Biochemist: The surface this binder covers belongs to the C-terminal domain of a Ger(x)C family spore germination protein from Bacillaceae. It combines helices, strand edges and one loop, with greasy patches next to charged residues. The binder is a small three-helix protein.
Target sequence: MVRWLDGETARAANFVTSEINRTPVVLPCGDKGNVTINAIGVKSKIKTEIHHEQPVIHTSLNVMGETVDTSCELDLSNPKLLKEFEKKMENKLKKQIKKTISIAQKEKADIFGFGDALSRTNPDYWRQHKKNWDNLFSDAQISMKVNVNVINSEMRMEPYEPN
Starting binder sequence: DDDDDDEEDIRQIASIVFQITPQNSRRSAREYFRKLRRVLRRLFGDSDDVDAIIRSFAARFEEFVAKNGRFVFADDDDDDRDQ

The predicted pose of the binder on its target:
């Protein structure tokens, strides 16, 4: 039996990324057109605090998107247009995640791993409250930030490294 | 109506939630996906699409953990004595 090595940890991160790397997000353009943006890099951060014996959770999601397809006549090399779609994608994802958090709290089901994060950052609080975590999670203050950066696949550059 | 394809929305939410979850908390994968399924069924109703998508994610994740996670779960989380 061997422990998880640094190489195996990197492979675990690659597995998670590969399973969700091609999460298409479809955004409307014009009357009946769409722009499809793939999430090609996703990173999350969970920060936890305890205020007056209550958990406060700050979640941020950083998404790199790549334009894949559009049925609209759009110049996707235009930075202002890409920024508009970045905001549209951010709003769509934030709305979906906030709704999911709300339902998860009603179901008392911490599917986000906030308790696990809390156990590492506030271990004394966790030891005292872990048997009641489902109720505390249901009442927790949870904030969500979503930041999206979109690239046009035709503008992607080769690495400059000599080796 | 316009883009209320539940299957696509289910996949997007499941993928996003899976990305937010810390990697170490997935050690009990069956319990995790049971909770995720419960939440998604509340969001989308008792849908065959929810069950199928969750079953697919759970199967692929459990296969990955079986191939790689035995090395992680058996050694690192018990005591950090593998130094």

Structural biologist: One caution covers everything that follows: the structures and the direction of every binding change are computed, and no measurement has confirmed them. In the starting model, the binder's helix 1 lies near the target's strand residues Val42 and Ser44 and its helical residues Gln96 and Ile97. Helix 2 faces the target's Ile103, Glu107 and the loop around Ile111. Helix 3 sits near the target's Phe15 and Glu19.

Biochemist: The first round pairs D3N with V39K. Asp3, near the binder's N-terminus, has no lasting contact with the target. Val39, in helix 2, nestles against the target's Ile103, Ala104 and Ile111. Were the binder to carry both mutations, how would it fare against the target relative to the best design so far, which is still the start?

Structural biologist: Likely much worse, by prediction. The model no longer places the binder with any confidence, so there are no new contacts to read. Putting a charged lysine among greasy target residues is a plausible cause, but the two mutations come together and are not separated. The start stays the best design so far.

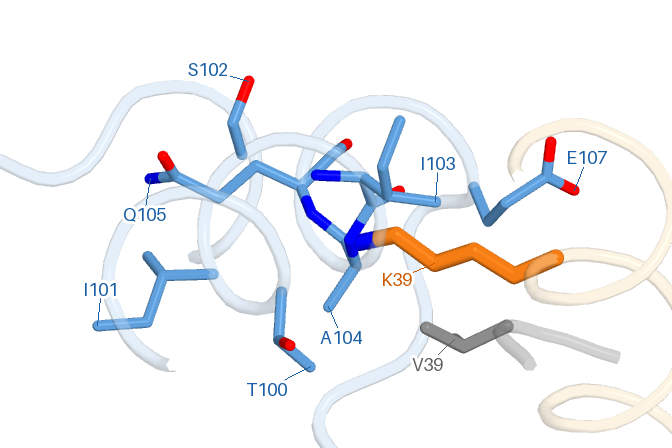
Close-up of V39K laid onto the earlier design's pose, with the old side chain in gray, the new one in orange and target residues including Ile103, Ala104 and Glu107 in blue. Dashes in these pictures mark polar contacts in a single prediction; only those that persist from model to model count as bonds in the text.

Biochemist: Next is N24M, in the loop between helices 1 and 2. Asn24 only grazes the target's Asp116 and Arg120. Compared with the best design so far, does the N24M version improve predicted binding?

Structural biologist: No, predicted binding is on a par, and the start is kept. Met24 finds no lasting contact, and the neighboring Pro22 loses its touch on the target's Ile46 and Gly113. Asn24 has little hold here to begin with, which may be why the swap costs so little.

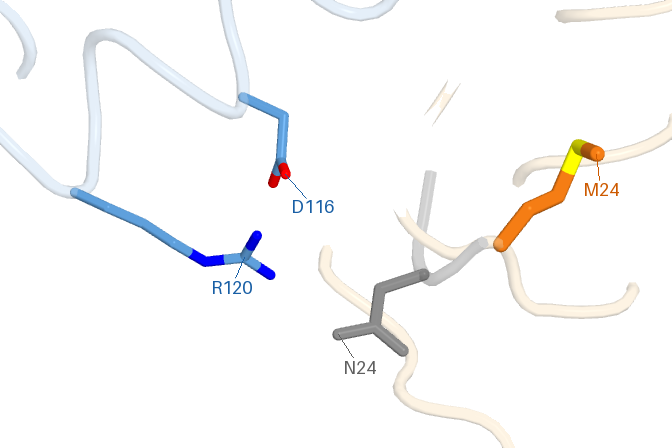
Close-up of N24M with the target's Asp116 and Arg120.

Biochemist: R60S is in helix 3, where Arg60 forms a salt bridge with the target's Glu19. How would you classify its effect on interface affinity: enhancing, neutral or detrimental?

Structural biologist: Neutral, as predicted, so the start remains the best design so far. Ser60 gives up the charge pair and rests against the target's Phe15 instead. The salt bridge probably adds little net binding in this pose.

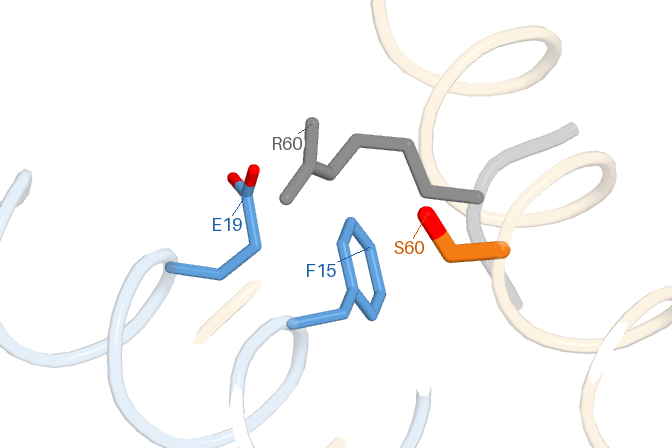
Close-up of R60S with the target's Phe15 and Glu19.

Biochemist: Y32R is in helix 2. Tyr32 lies against the target's Ile111. If I introduce Y32R, does binding go down?

Structural biologist: No, it is predicted to go up, and Y32R becomes the best design so far. Arg32 now contacts the target's Phe112 and Gly113, and the whole pose shifts. The binder's Asp9 gains a hydrogen bond to Gln96, while Thr21 moves its hydrogen bond from the backbone of Ile111 to that of Phe112. Phe18 and Pro22 lose contacts with Val16 and Ile46. A positive charge near the target's acidic Asp116 may help, though this model shows no salt bridge there.

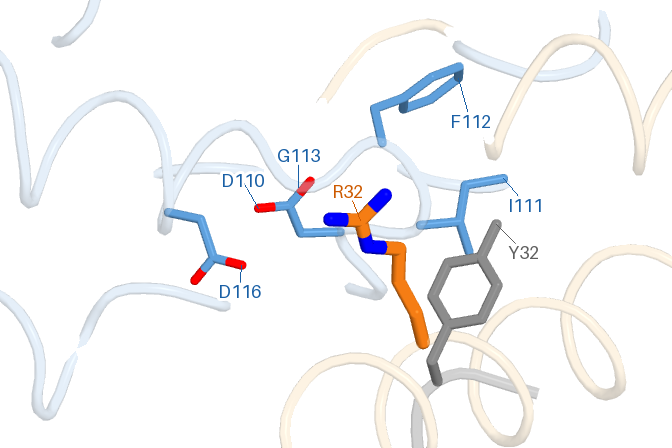
Close-up of Y32R with the target's Asp110, Ile111, Phe112, Gly113 and Asp116.

Biochemist: Building on Y32R, the next round tries N68R, near the end of helix 3. Asn68 has no lasting contact with the target. Were the binder to carry N68R, how would it fare relative to the best design so far?

Structural biologist: Likely much worse, according to the prediction, so N68R is dropped. Arg68 only brushes the target's Glu158, despite the opposite charges. The pose shifts, and the binder's Asn24 and Ser28 lose their contacts with Asp116, as Asn24 does with Arg120. These changes don't clearly explain so large a fall.

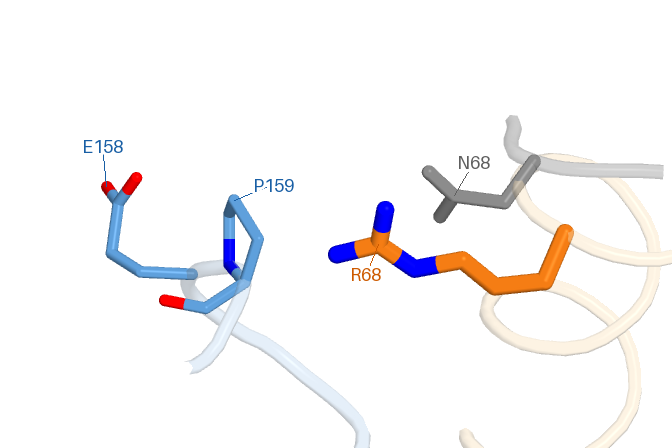
Close-up of N68R, with the old binder laid onto the new pose, and the target's Glu158 and Pro159.

Biochemist: Now Q12S and F73Y together. Gln12, in helix 1, hydrogen-bonds to the target's Gln96. Phe73, in the C-terminal tail, has no lasting contact. Does this version improve predicted binding over the best design so far?

Structural biologist: No, the prediction puts it on a par, and Y32R alone is kept. Ser12 sits lightly against the target's Thr23, Leu93 and Gln96, while Tyr73 still reaches nothing. Asn24 and Ser28 lose the same contacts as in the N68R model, yet binding holds here, so those losses alone cannot account for that earlier drop. The Gln12 hydrogen bond may be worth little, but the pairing leaves this open.

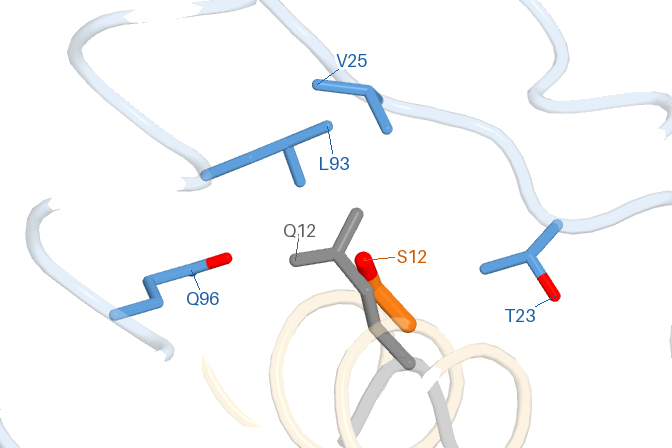
Close-up of Q12S with the target's Thr23, Val25, Leu93 and Gln96.

Biochemist: Q12S returns, this time with I13L. In the best design so far, Gln12 still bonds to Gln96, and Ile13, also in helix 1, leans on the target's Thr100. Would you call the pair enhancing, neutral or detrimental for interface affinity?

Structural biologist: Enhancing, by prediction. The best design so far now carries Y32R, Q12S and I13L. Ser12 lies lightly by Thr23 and Val25, and Leu13 spreads thinly over Gln96, Ile97 and Thr100. Elsewhere, Asp9 gains a salt bridge with the target's Lys92 and the binder's Ile20 reaches Leu61, while Ile16 loses Ile97 and Arg32 loses Phe112. The new charge pair may contribute, but neither mutation can take the credit alone.

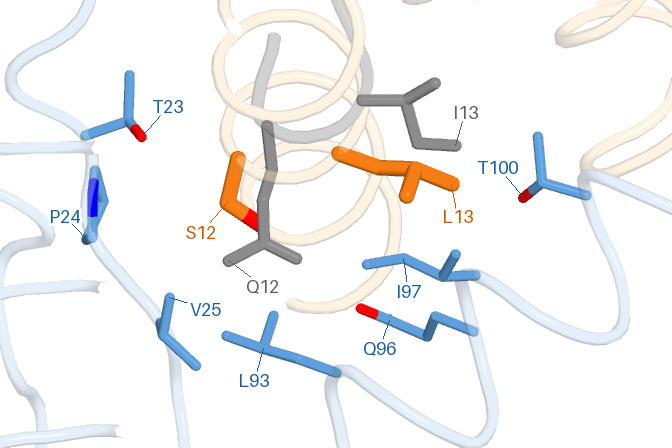
Close-up of Q12S and I13L with target residues including Thr23, Val25, Gln96, Ile97 and Thr100.

Biochemist: I20M and N24Y come next. The binder's Ile20, at the end of helix 1, bonds through its backbone to the target's Ser44 and rests its side chain on Leu61 and Phe112. Asn24 now hydrogen-bonds to Asp116 and Arg120. If I introduce both, does binding go down?

Structural biologist: Yes, it is predicted to drop, so both are left out. Met20 keeps the backbone bond and the greasy contacts, adding Ser44. Tyr24 loses Asp116 and Arg120 and merely grazes the target's Trp4. The pose also shifts, and Arg32 trades its salt bridge with Asp116 for a hydrogen bond to the backbone of Ile111. Lost polar contacts at Asp116 are a likely cause, though the two mutations are not separated.

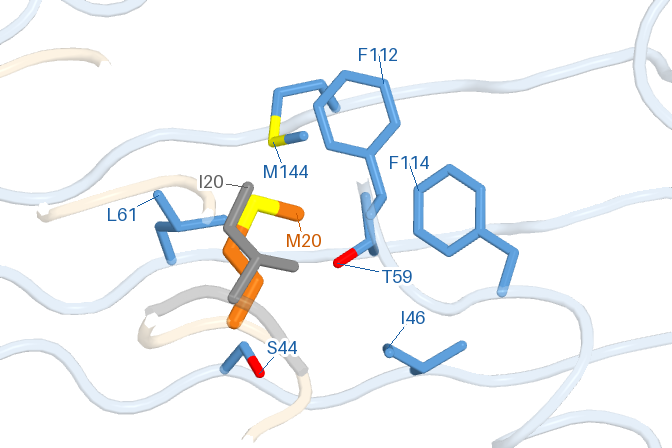
Close-up of I20M with target residues including Ser44, Leu61 and Phe112.

Biochemist: Then K35Q with F71A. Lys35, in helix 2, touches the target's Ala109 and forms a salt bridge with Asp134. Phe71, in the tail, has no lasting contact. Were the binder to carry both, how would it fare relative to the best design so far?

Structural biologist: Likely worse, by prediction, and the best design so far is unchanged. Gln35 still touches Ala109 but is neutral, so the salt bridge is gone. Ala71 contacts nothing. The pose shifts too, and the binder's Ile20 loses its backbone bond to Ser44 and its contact with Leu61, although Gln19 picks up a backbone bond to Ser44. Losing the charge pair probably hurts, but the pairing leaves some doubt.

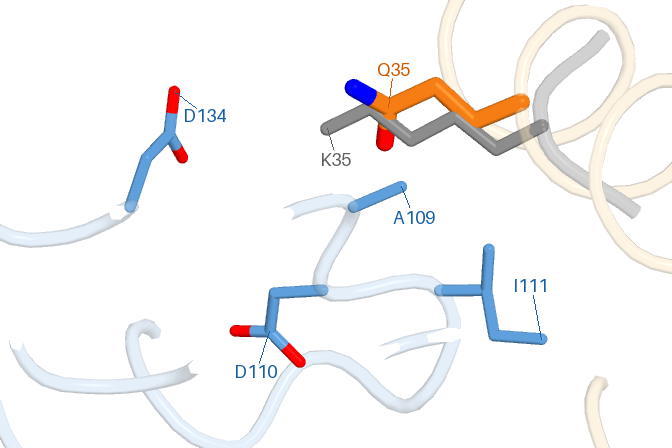
Close-up of K35Q with the target's Ala109, Asp110, Ile111 and Asp134.

Biochemist: R32K revisits helix 2. Arg32 lies against the target's Ile111 and forms a salt bridge with Asp116. Does lysine there improve predicted binding over the best design so far?

Structural biologist: No, predicted binding declines sharply, and Arg32 stays. Lys32 only skims Ile111 and makes no salt bridge. The pose shifts, and Asn24 loses Asp116 and Arg120. Lysine has the same charge, so charge alone seems not to be enough; arginine's larger, flatter end group may suit this spot better.

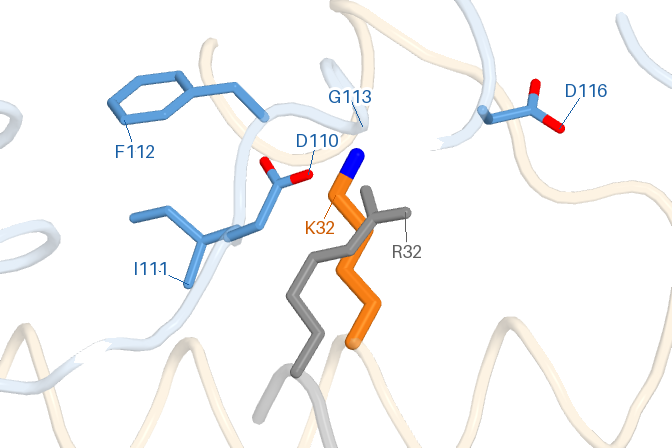
Close-up of R32K with the target's Asp110, Ile111, Phe112, Gly113 and Asp116.

Biochemist: R38Q is also in helix 2. Arg38 forms a salt bridge with the target's Glu107 and a hydrogen bond to that residue's backbone. Is the effect on interface affinity enhancing, neutral or detrimental?

Structural biologist: Neutral, as modelled, so the best design so far stands. Gln38 keeps a hydrogen bond to Glu107 without the charge, and the binder's Phe64 gains a contact with the target's Ala13. A polar link to Glu107 may be sufficient here.

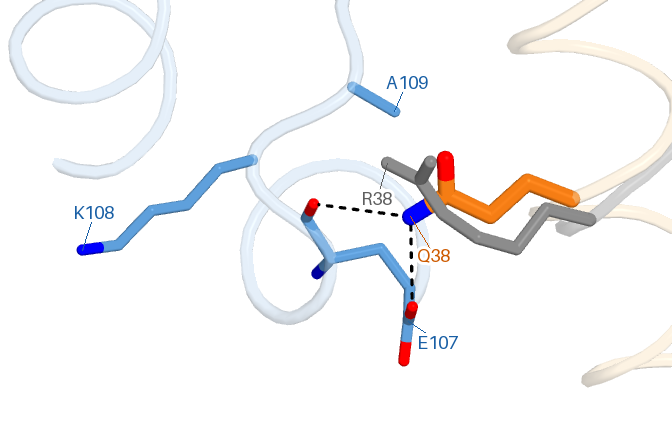
Close-up of R38Q with the target's Glu107, Lys108 and Ala109.

Biochemist: I16L is a subtle one in helix 1. Ile16 fits against the target's Val42 and Leu93. If I introduce I16L, does binding go down?

Structural biologist: Yes, the prediction is a drop, and Ile16 is kept. Leu16 leaves Val42 and Leu93 for Ile97. Asp9 loses its salt bridge with Lys92, Arg11 its contact with Thr23, and Asn24 its hydrogen bond to Asp116. Both side chains are greasy and equal in size, so the difference probably lies in their shape.

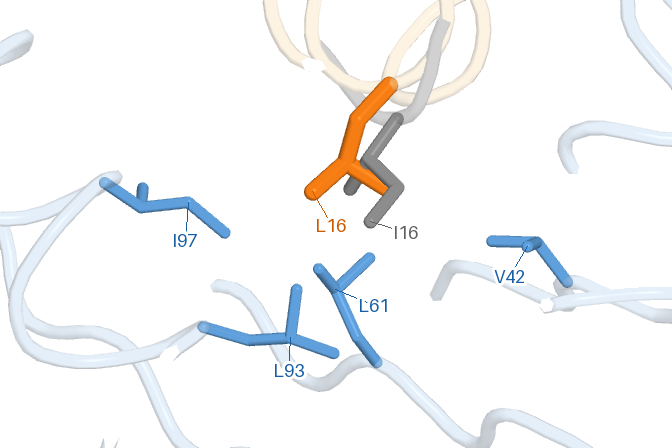
Close-up of I16L with the target's Val42, Leu61, Leu93 and Ile97.

Biochemist: Now R11Q with S12A, neighbors in helix 1. Arg11 rests on the target's Thr23, and Ser12 lightly meets Thr23 and Val25. Were the binder to carry both, how would it fare relative to the best design so far?

Structural biologist: Likely on a par, by prediction, so nothing changes. Gln11 still rests on Thr23, and Ala12 lies lightly by Thr23, Pro24 and Val25. Arg11 has no charge partner in the model, which may be why a neutral residue serves as well.

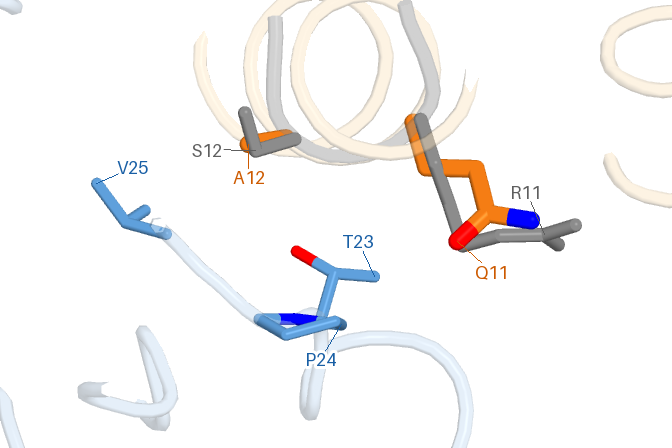
Close-up of S12A and R11Q with the target's Thr23, Pro24 and Val25.

Biochemist: I20M comes back, now with V39T. The binder's Ile20 still has its backbone bond to Ser44 and its contacts with Leu61 and Phe112, and Val39 still sits among Ile103, Ala104 and Ile111. Does this pair improve predicted binding over the best design so far?

Structural biologist: No, predicted binding falls a long way, and both are rejected. Again the model cannot settle on a placement, so no new contacts can be trusted. I20M alongside N24Y still gives a readable pose, which draws suspicion to V39T. Threonine is close to valine in size but more polar, a poor match for greasy neighbors. Still, no round tests it alone.

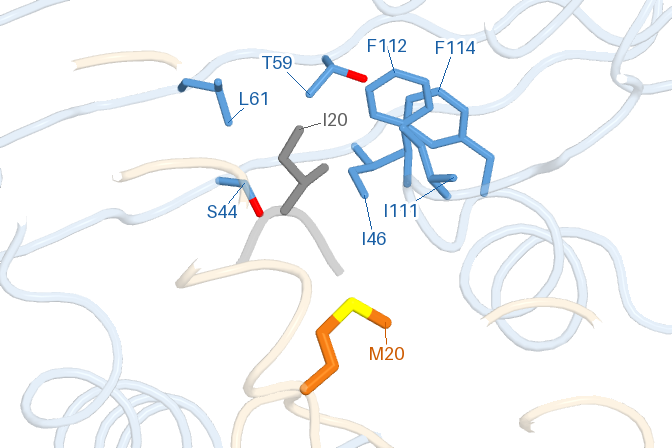
Close-up of I20M laid onto the earlier design's pose, with target residues including Ser44, Leu61 and Phe112.

Biochemist: E8Y is near the start of helix 1, where Glu8 lies against the target's Pro24. Enhancing, neutral or detrimental for interface affinity?

Structural biologist: Neutral, by prediction, so Glu8 stays. Tyr8 covers both Pro24 and Val26, and Ser15 gains a hydrogen bond to the backbone of the target's Ile20. The larger aromatic ring finds more surface, but the contacts don't show why that brings no gain.

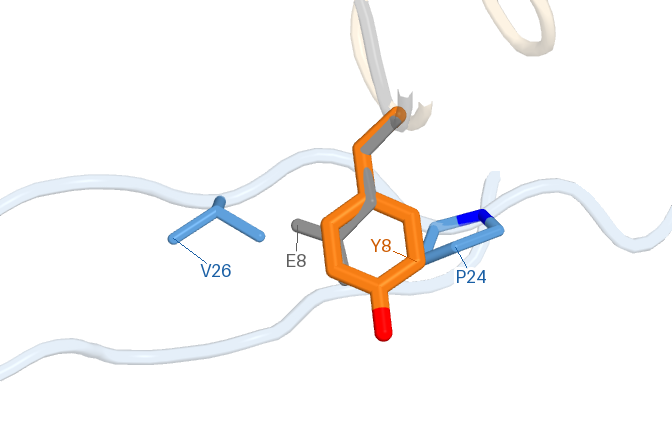
Close-up of E8Y with the target's Pro24 and Val26.

Biochemist: Which design finishes as the best, and how does it compare with the start?

Structural biologist: The one carrying Q12S, I13L and Y32R. It is predicted to bind far better than the start, with a confidently modelled interface.
Final binder sequence: DDDDDDEEDIRSLASIVFQITPQNSRRSARERFRKLRRVLRRLFGDSDDVDAIIRSFAARFEEFVAKNGRFVFADDDDDDRDQ

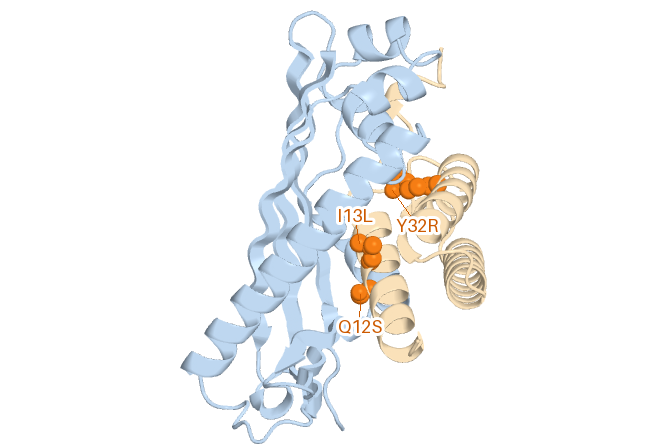
The whole final complex, with the target in pale blue, the binder in pale orange and the side chains that differ from the start as orange spheres.

Biochemist: So what does this target want from a binder?

Structural biologist: The predictions favor a greasy core with well-placed charges around it. At position 39, valine suits the target's Ile103, Ala104 and Ile111; lysine and threonine both coincide with a lost pose, though each arrives with another mutation. Position 16 favors isoleucine over leucine against Val42 and Leu93. Ile20 belongs to the same greasy contact, but methionine is only tried in company, so its own cost is unknown.

Biochemist: And the charged and polar positions?

Structural biologist: Position 32 is the clearest: arginine is favored over both tyrosine and lysine beside Ile111 and Asp116. A positive charge at 35 probably helps by pairing with Asp134. Asn24 looks worth keeping once it bonds to Asp116 and Arg120, although methionine costs little in the starting pose. Position 12 accepts a small residue, serine or alanine, and leucine at 13 is favored only as part of its pair with Q12S.

Biochemist: Where is there freedom, and what should be avoided?

Structural biologist: Positions 8, 11 and 38 tolerate the changes tried, as does 60 in the starting design, so a visible contact or salt bridge is not always worth much. The predictions advise against polar or charged side chains at 39, lysine at 32 and arginine at 68, the last for reasons the contacts leave unclear.